Reshaping a minibinder against LptE

A phenylalanine, with its large, flat, nonpolar ring, sits on a helix at the heart of this site on the bacterial LPS-assembly lipoprotein LptE. Facing it is a helical minibinder of 85 residues. All structures and changes in binding described here come from computer prediction, not from experiments.

Target sequence: MIRCFYLALILSSCAIDTSSINNSNYKFDSTVPLDIQFHIINDLIENDASELSFSEYGVNEYKILAGNSIRPLENEIKVSLSVKAVLNSESYEFSYIIKKIYNTNELNPLAENQRKEFIVMQSLDEIIQQINMEISKIEMQSIKS

Starting binder: SPAAEAANRAYEGNEEAFLARRLEIMFEYFAENPLLDESHFEKFKERFRRRTGIDINDLKPEHYNVLRRNFIGAMKIVMKERAKQ

Backbone model:
Amino acid sequence: MIRCFYLALILSSCAIDTSSINNSNYKFDSTVPLDIQFHIINDLIENDASELSFSEYGVNEYKILAGNSIRPLENEIKVSLSVKAVLNSESYEFSYIIKKIYNTNELNPLAENQRKEFIVMQSLDEIIQQINMEISKIEMQSIKS
Amino acid sequence: SPAAEAANRAYEGNEEAFLARRLEIMFEYFAENPLLDESHFEKFKERFRRRTGIDINDLKPEHYNVLRRNFIGAMKIVMKERAKQ
Repeated sequence: MIRCFYLALILSSCAIDTSSINNSNYKFDSTVPLDIQFHIINDLIENDASELSFSEYGVNEYKILAGNSIRPLENEIKVSLSVKAVLNSESYEFSYIIKKIYNTNELNPLAENQRKEFIVMQSLDEIIQQINMEISKIEMQSIKS
Repeated sequence: SPAAEAANRAYEGNEEAFLARRLEIMFEYFAENPLLDESHFEKFKERFRRRTGIDINDLKPEHYNVLRRNFIGAMKIVMKERAKQ
């Protein structure tokens, strides 16, 4: 009895495997790294979509140079993501791009890397917020129809 | 340092294998620890070191940050699923 209860409790606590993290209605192509997949899954609001497929994730960095300088003064980071949502058997596709400009720190590579990562994740959060709003609008329109 | 260079070479040469390995170790850790928070990444680093021989603290910031985000992301998913049950 106690052994069976203990095993059932452990199995219940470990019900999530790697396939559960990749929820069956969430799909990611090879452009979306695992840490980005987890972030999306955690930040998407619960919704009625039967499929959410994410693709074309990209982070592009562009150096901005002063006219007489070979040292960049600013970087532009572009974060992109595409999503296909299937709601009530209808397919909706959205593509998002967020661009942010920040000053470079040429003397401290660690701090610059941390700043870049923060800006990328902040941009991703803005994209996810837009996705949440768009799905919510579609769901509200379907109810009123 | 020579230890950090060796750790990064081993990690970078086997990234796909270490992806599967870190998920295995993470879920083993979660199974043993019903209450989780972000500070538990320190305990995960110790377990990873024992299981793989790689000290996460020796890895380049880009690898370190990905591992930390993987841990926290997986932890939040597990905690959400536990709260539903």

Names such as F38, that phenylalanine, always denote target residues, while "position 74" and the like refer to the binder. Initially, the binder's second helix meets L34, F38 and I16, and its fourth runs from L110 and E117 past D35, F38 and N42 to I16. Each variant is made from and compared with the baseline, the best design so far.

What happens with A to L at position 74 and R to K at position 82?

Result: The modelled interaction gets weaker, and the baseline stays. The alanine rests against F38, whereas the arginine has no stable target contact. Leucine may be too bulky beside the ring, but the variant's pose is uncertain and neither replacement is tested alone.

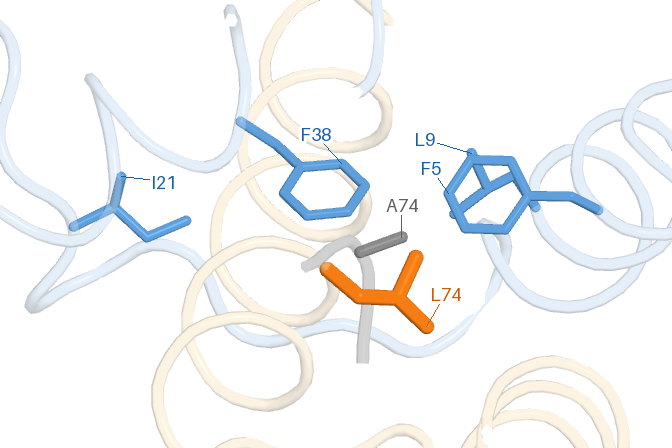
A to L at position 74 near target F5, L9, I21 and F38, with the old side chain gray, the new one orange and target residues blue. These views use one predicted model apiece and draw its polar contacts as dashes; the text follows the consensus of the predictions, so the two can differ.

How does the binder fare with F to Y at position 27 and I to E at position 77?

Result: The modelled interface deteriorates, so neither is kept. In the baseline, position 27 touches I16 and position 77 lies against I21, F38 and I41. No reliable pose emerges, though a charge among those nonpolar residues is plausibly costly.

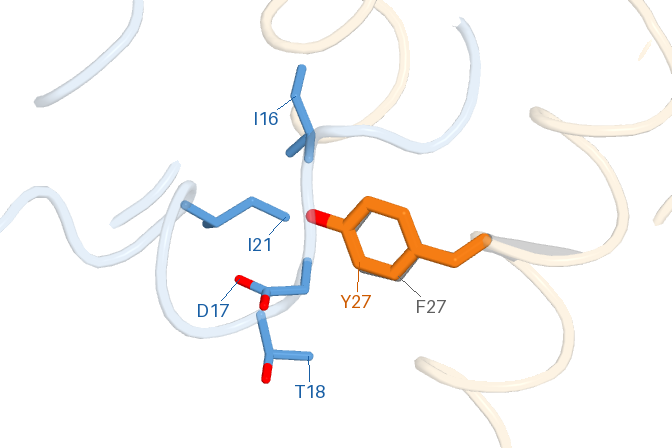
F to Y at position 27, overlaid on the baseline pose, with target I16, D17, T18 and I21.

What does F to L at position 30 do alone?

Result: It weakens the modelled interaction and is dropped. This second-helix phenylalanine has no consistent target contact here, and the variant cannot be placed confidently, so contacts do not explain the loss.

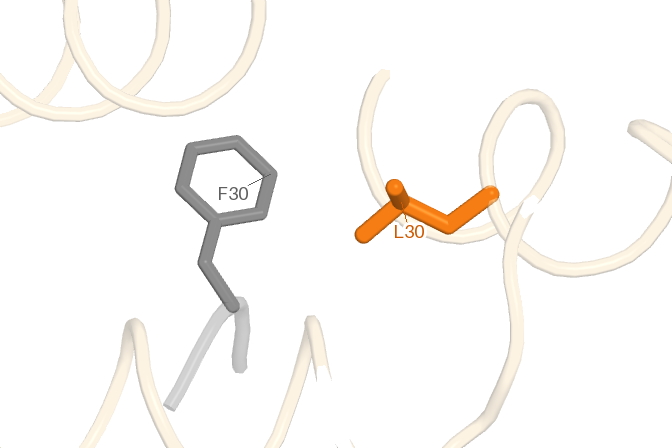
F to L at position 30, overlaid on the baseline pose, with no target residue close enough to draw.

What follows from R to A at position 9 and E to L at position 81?

Result: The modelled interface improves, and both replacements enter the baseline. Position 9, in the first helix, makes no steady target contact either way. Position 81 trades I16 for D17 and I21 as the pose shifts, while position 27 gains I10 and position 77 loses I21. Leucine may suit this partly nonpolar stretch better than glutamate, although its own share is not isolated.

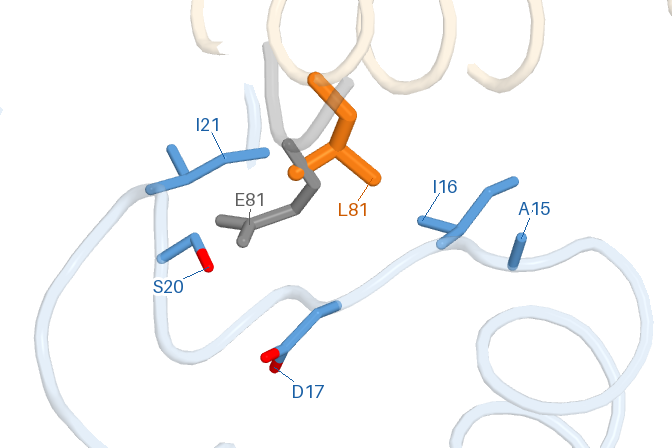
E to L at position 81, with target A15, I16, D17, S20 and I21.

What about A to E at position 74 with L to N at position 81?

Result: The modelled interaction gets much weaker, and the variant is discarded. Its pose is unreliable. Both replacements put polar groups where nonpolar ones meet the target, at F38 and at D17 and I21, which may account for the loss.

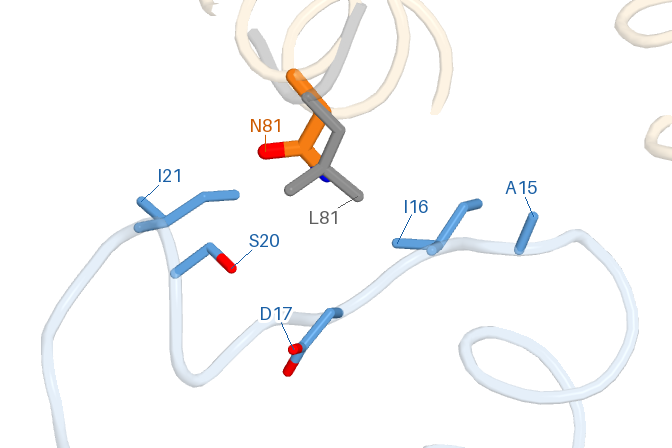
L to N at position 81, overlaid on the baseline pose, with target A15, I16, D17, S20 and I21.

How do F to A at position 27 and R to E at position 50 fare?

Result: The modelled interface improves greatly, making this the new baseline. Phenylalanine at position 27 touches I10, C14 and I16, but alanine keeps only I10, and position 23 loses its contact with I10. Position 50, in the third helix, has no steady partner before or after. Fewer contacts do not explain a gain; the smaller side chain may ease the fit, or the charge reversal may help indirectly.

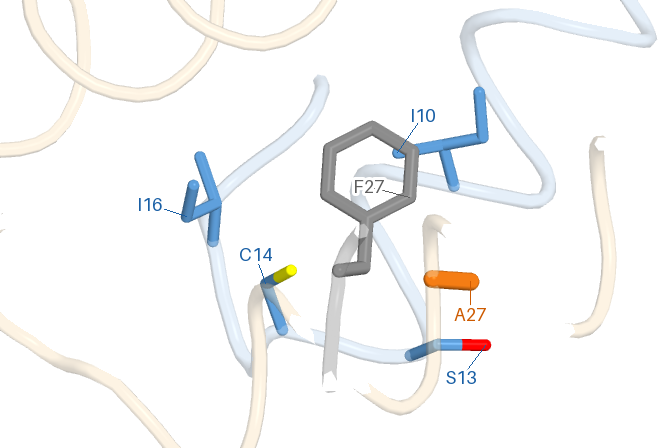
F to A at position 27, with target I10, S13, C14 and I16.

What comes of L to I at position 23 and I to L at position 77?

Result: A far weaker modelled interaction leaves the baseline in place. Position 23 keeps Y6 but exchanges L34 for I10. Position 77 keeps F38 and I41 but loses L7 and N42. Leucine and isoleucine differ only in branching, so shape appears to matter at one or both positions.

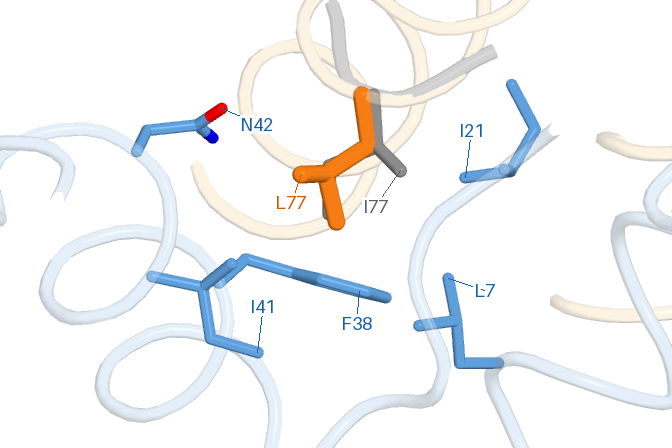
I to L at position 77, with target L7, I21, F38, I41 and N42.

What happens with G to S at position 73 and K to R at position 84?

Result: The modelled interface deteriorates sharply, and neither is retained. In the baseline, the glycine backbone hydrogen-bonds to N42 and the lysine forms a salt bridge with E46. Arginine keeps the charge, so crowding by serine is a reasonable suspect, but there is no dependable pose to check.

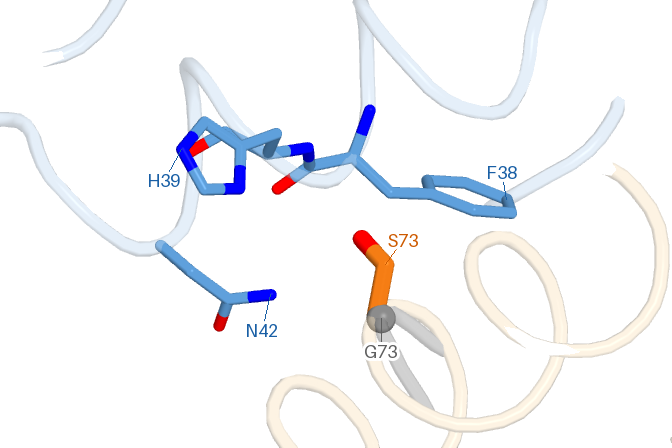
G to S at position 73, overlaid on the baseline pose, with target F38, H39 and N42.

How about L to V at position 19 with F to M at position 30?

Result: The modelled interaction gets much weaker, so the baseline stands. The leucine only grazes Y6 and L34, while the phenylalanine now lies against I10 and C14. Flexible methionine may be a poor substitute for the ring, though the variant's placement is uncertain.

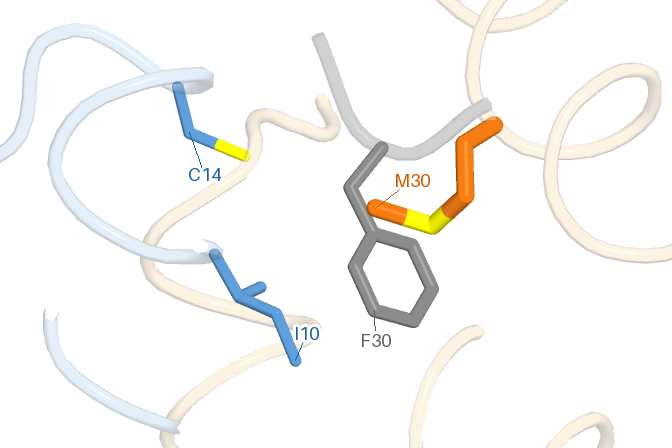
F to M at position 30, overlaid on the baseline pose, with target I10 and C14.

What does N to I at position 70 do alone?

Result: The modelled interaction gets stronger, and isoleucine joins the baseline. Asparagine touches D35 and hydrogen-bonds to its backbone. Isoleucine gives up that bond but nestles against L34, D35 and F38. Covering this nonpolar patch appears to be worth more than the hydrogen bond.

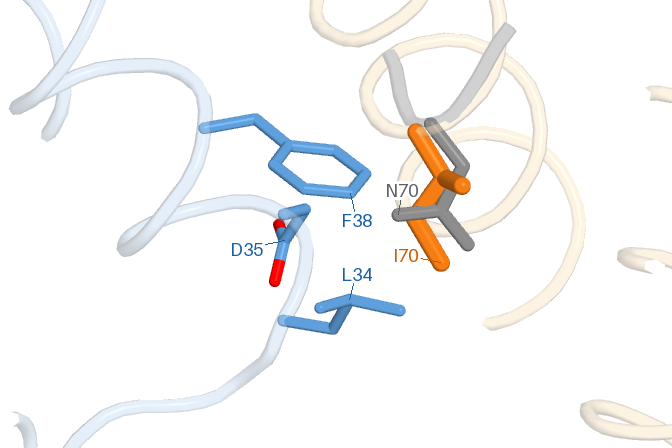
N to I at position 70, with target L34, D35 and F38.

What follows from L to Y at position 19 and F to Y at position 30?

Result: The modelled interface deteriorates badly, and both are rejected. Position 19 still meets L34, but position 30 loses I10. Positions 23, 27 and 66 lose Y6, I10 and D35 respectively, despite a new hydrogen bond from position 80 to N42. The larger, more polar tyrosines may unseat the second helix.

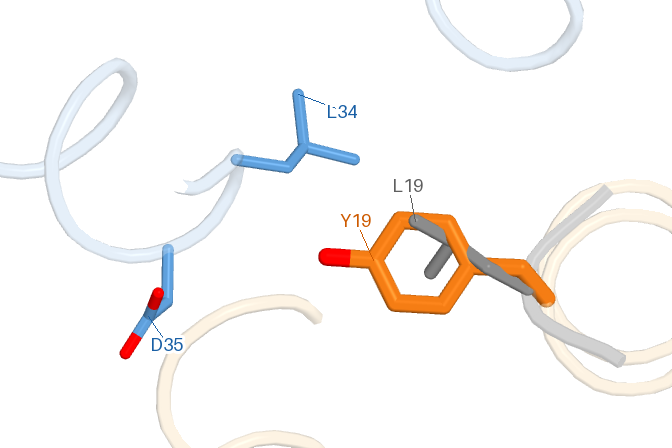
L to Y at position 19, with target L34 and D35.

How do A to Q at position 27 and L to M at position 81 fare?

Result: With a weaker modelled interaction, this variant is set aside. Position 27 leaves I10 and only brushes S13. Position 81, by now against L11 and I16, instead skims S20 and I21. Positions 23, 30 and 77 also lose Y6, I10 and L7 respectively, suggesting a looser hold on the target's first helix.

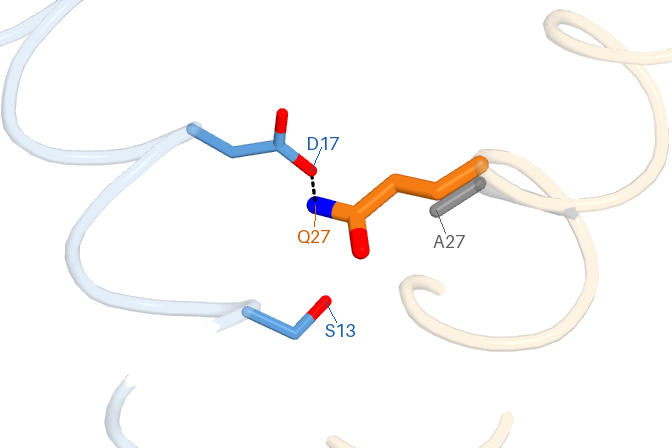
A to Q at position 27, with the baseline binder overlaid on the variant's pose, near target S13 and D17.

What about L to I at position 19 with I to A at position 77?

Result: The modelled interaction gets far weaker, and the baseline holds. Position 19 retains only a slight touch on L34. Alanine at position 77 keeps the backbone hydrogen bond to N42 but loses the packing against L7, F38, I41 and N42, and position 70 loses F38. The small side chain probably leaves this pocket underfilled.

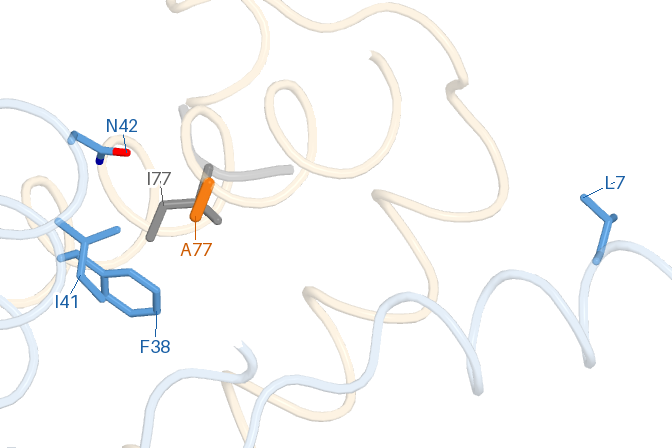
I to A at position 77, with target L7, F38, I41 and N42.

What comes of I to E at position 70 and K to S at position 76?

Result: The modelled interface deteriorates greatly, so neither goes forward. No trustworthy pose is found. Glutamate would put a charge against L34 and F38, beside the like-charged D35, and serine may be too short to reach N42 as lysine does.

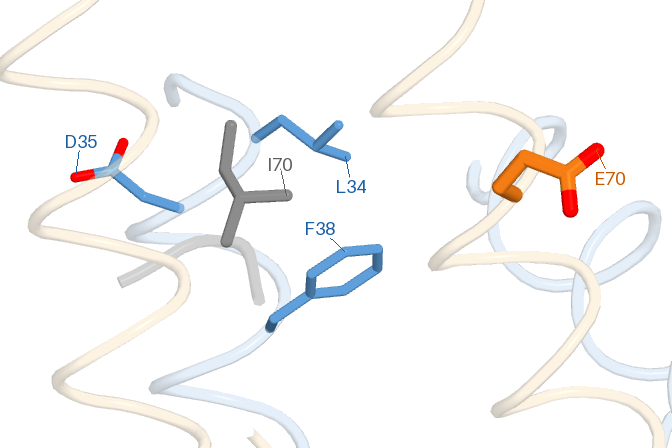
I to E at position 70, overlaid on the baseline pose, with target L34, D35 and F38.

What does P to T at position 61 do?

Result: The modelled interaction is essentially unchanged, and proline stays. Near the start of the fourth helix, proline touches L110, whereas threonine has no steady partner. That contact seems to contribute little.

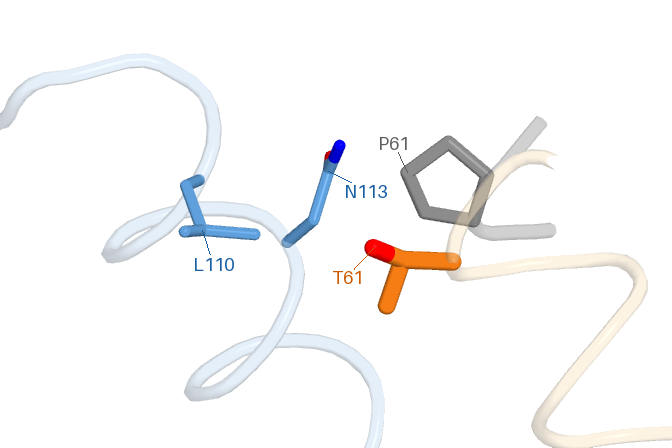
P to T at position 61, with target L110 and N113.

What does E to N at position 62 do?

Result: The modelled interface holds about level, and the baseline is retained. Glutamate has no stable target contact and asparagine just reaches N113, suggesting that this charge matters little.

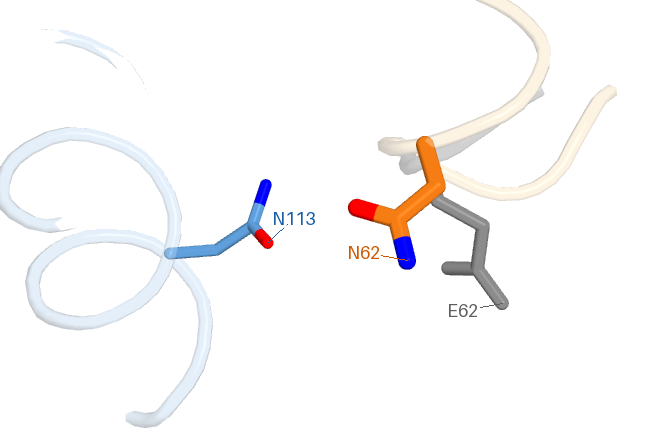
E to N at position 62, with target N113.

How does the binder fare with N to S at position 65 and R to K at position 69?

Result: The modelled interaction gets much weaker, and both are dropped. The asparagine lies against E117, while the arginine packs against D35 and M121 and forms salt bridges with D35 and E117. Lysine keeps the charge but may not span both acids as arginine's broad tip does. The uncertain pose and paired replacement leave this unconfirmed.

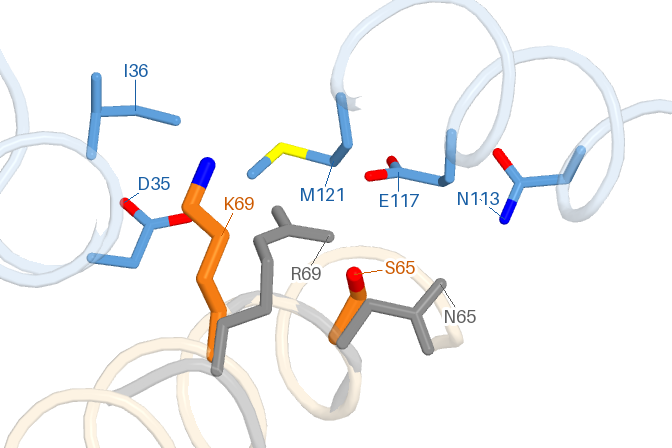
R to K at position 69 and N to S at position 65, overlaid on the baseline pose, with target D35, I36, N113, E117 and M121.

What happens with I to T at position 77 and L to A at position 81?

Result: The modelled interface deteriorates steeply, leaving the baseline as it is. The variant has no convincing pose. Both side chains shrink, probably removing nonpolar cover from L7, F38 and I41 at position 77 and from L11 and I16 at position 81.

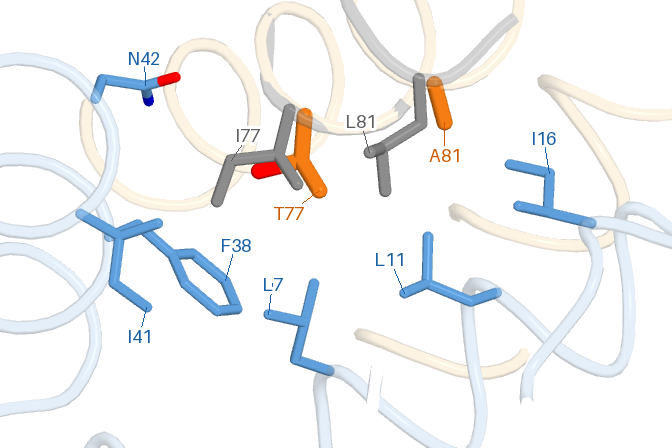
I to T at position 77 and L to A at position 81, overlaid on the baseline pose, with target L7, L11, I16, F38, I41 and N42.

What follows from L to F at position 19 and R to V at position 69?

Result: The modelled interaction gets far weaker, and neither is adopted. Valine cannot form arginine's salt bridges with D35 and E117, and phenylalanine may fit poorly where leucine meets L34. Without a reliable pose, either could be responsible.

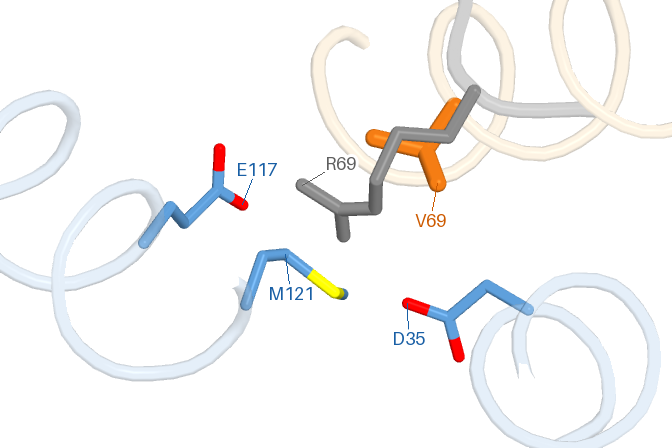
R to V at position 69, with target D35, E117 and M121.

The best design overall carries R to A at position 9, F to A at position 27, R to E at position 50, N to I at position 70 and E to L at position 81. Its modelled interface is confidently placed and far better than the starting one.

Final binder: SPAAEAANAAYEGNEEAFLARRLEIMAEYFAENPLLDESHFEKFKERFRERTGIDINDLKPEHYNVLRRIFIGAMKIVMKLRAKQ

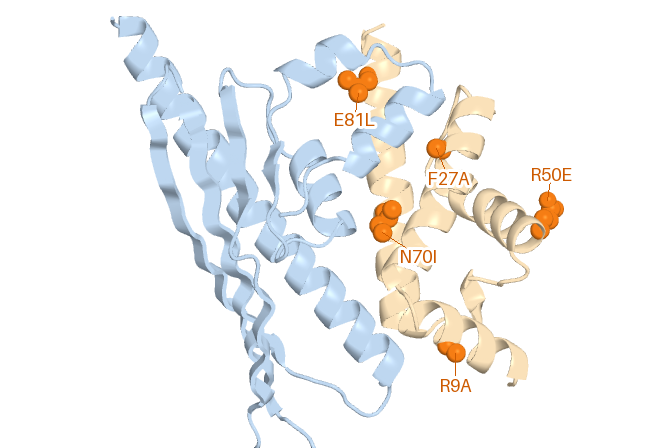
The final complex, with the target pale blue, the binder pale orange and side chains that differ from the start as orange spheres.

Against this target, the predictions favor a closely fitted nonpolar face on the fourth helix: isoleucine at position 70 over L34 and F38, alanine at position 74 against F38, isoleucine at position 77 among L7, F38 and I41, and leucine at position 81 against L11 and I16. On the second helix, they favor leucines at positions 19 and 23 near L34, with small alanine at position 27 and phenylalanine at position 30 against I10.

Around that face, they favor arginine at position 69 between D35 and E117, asparagine at position 65 beside E117, glycine at position 73 and lysine at position 76 beside N42, and lysine at position 84 opposite E46. Positions 61 and 62 tolerate the replacements tried. The predictions argue against charged or polar groups in the nonpolar core, extra bulk at positions 73 and 74, and shrinking or rebranching position 77. Most of these preferences rest on paired replacements, with isoleucine at position 70 the only gain shown in isolation.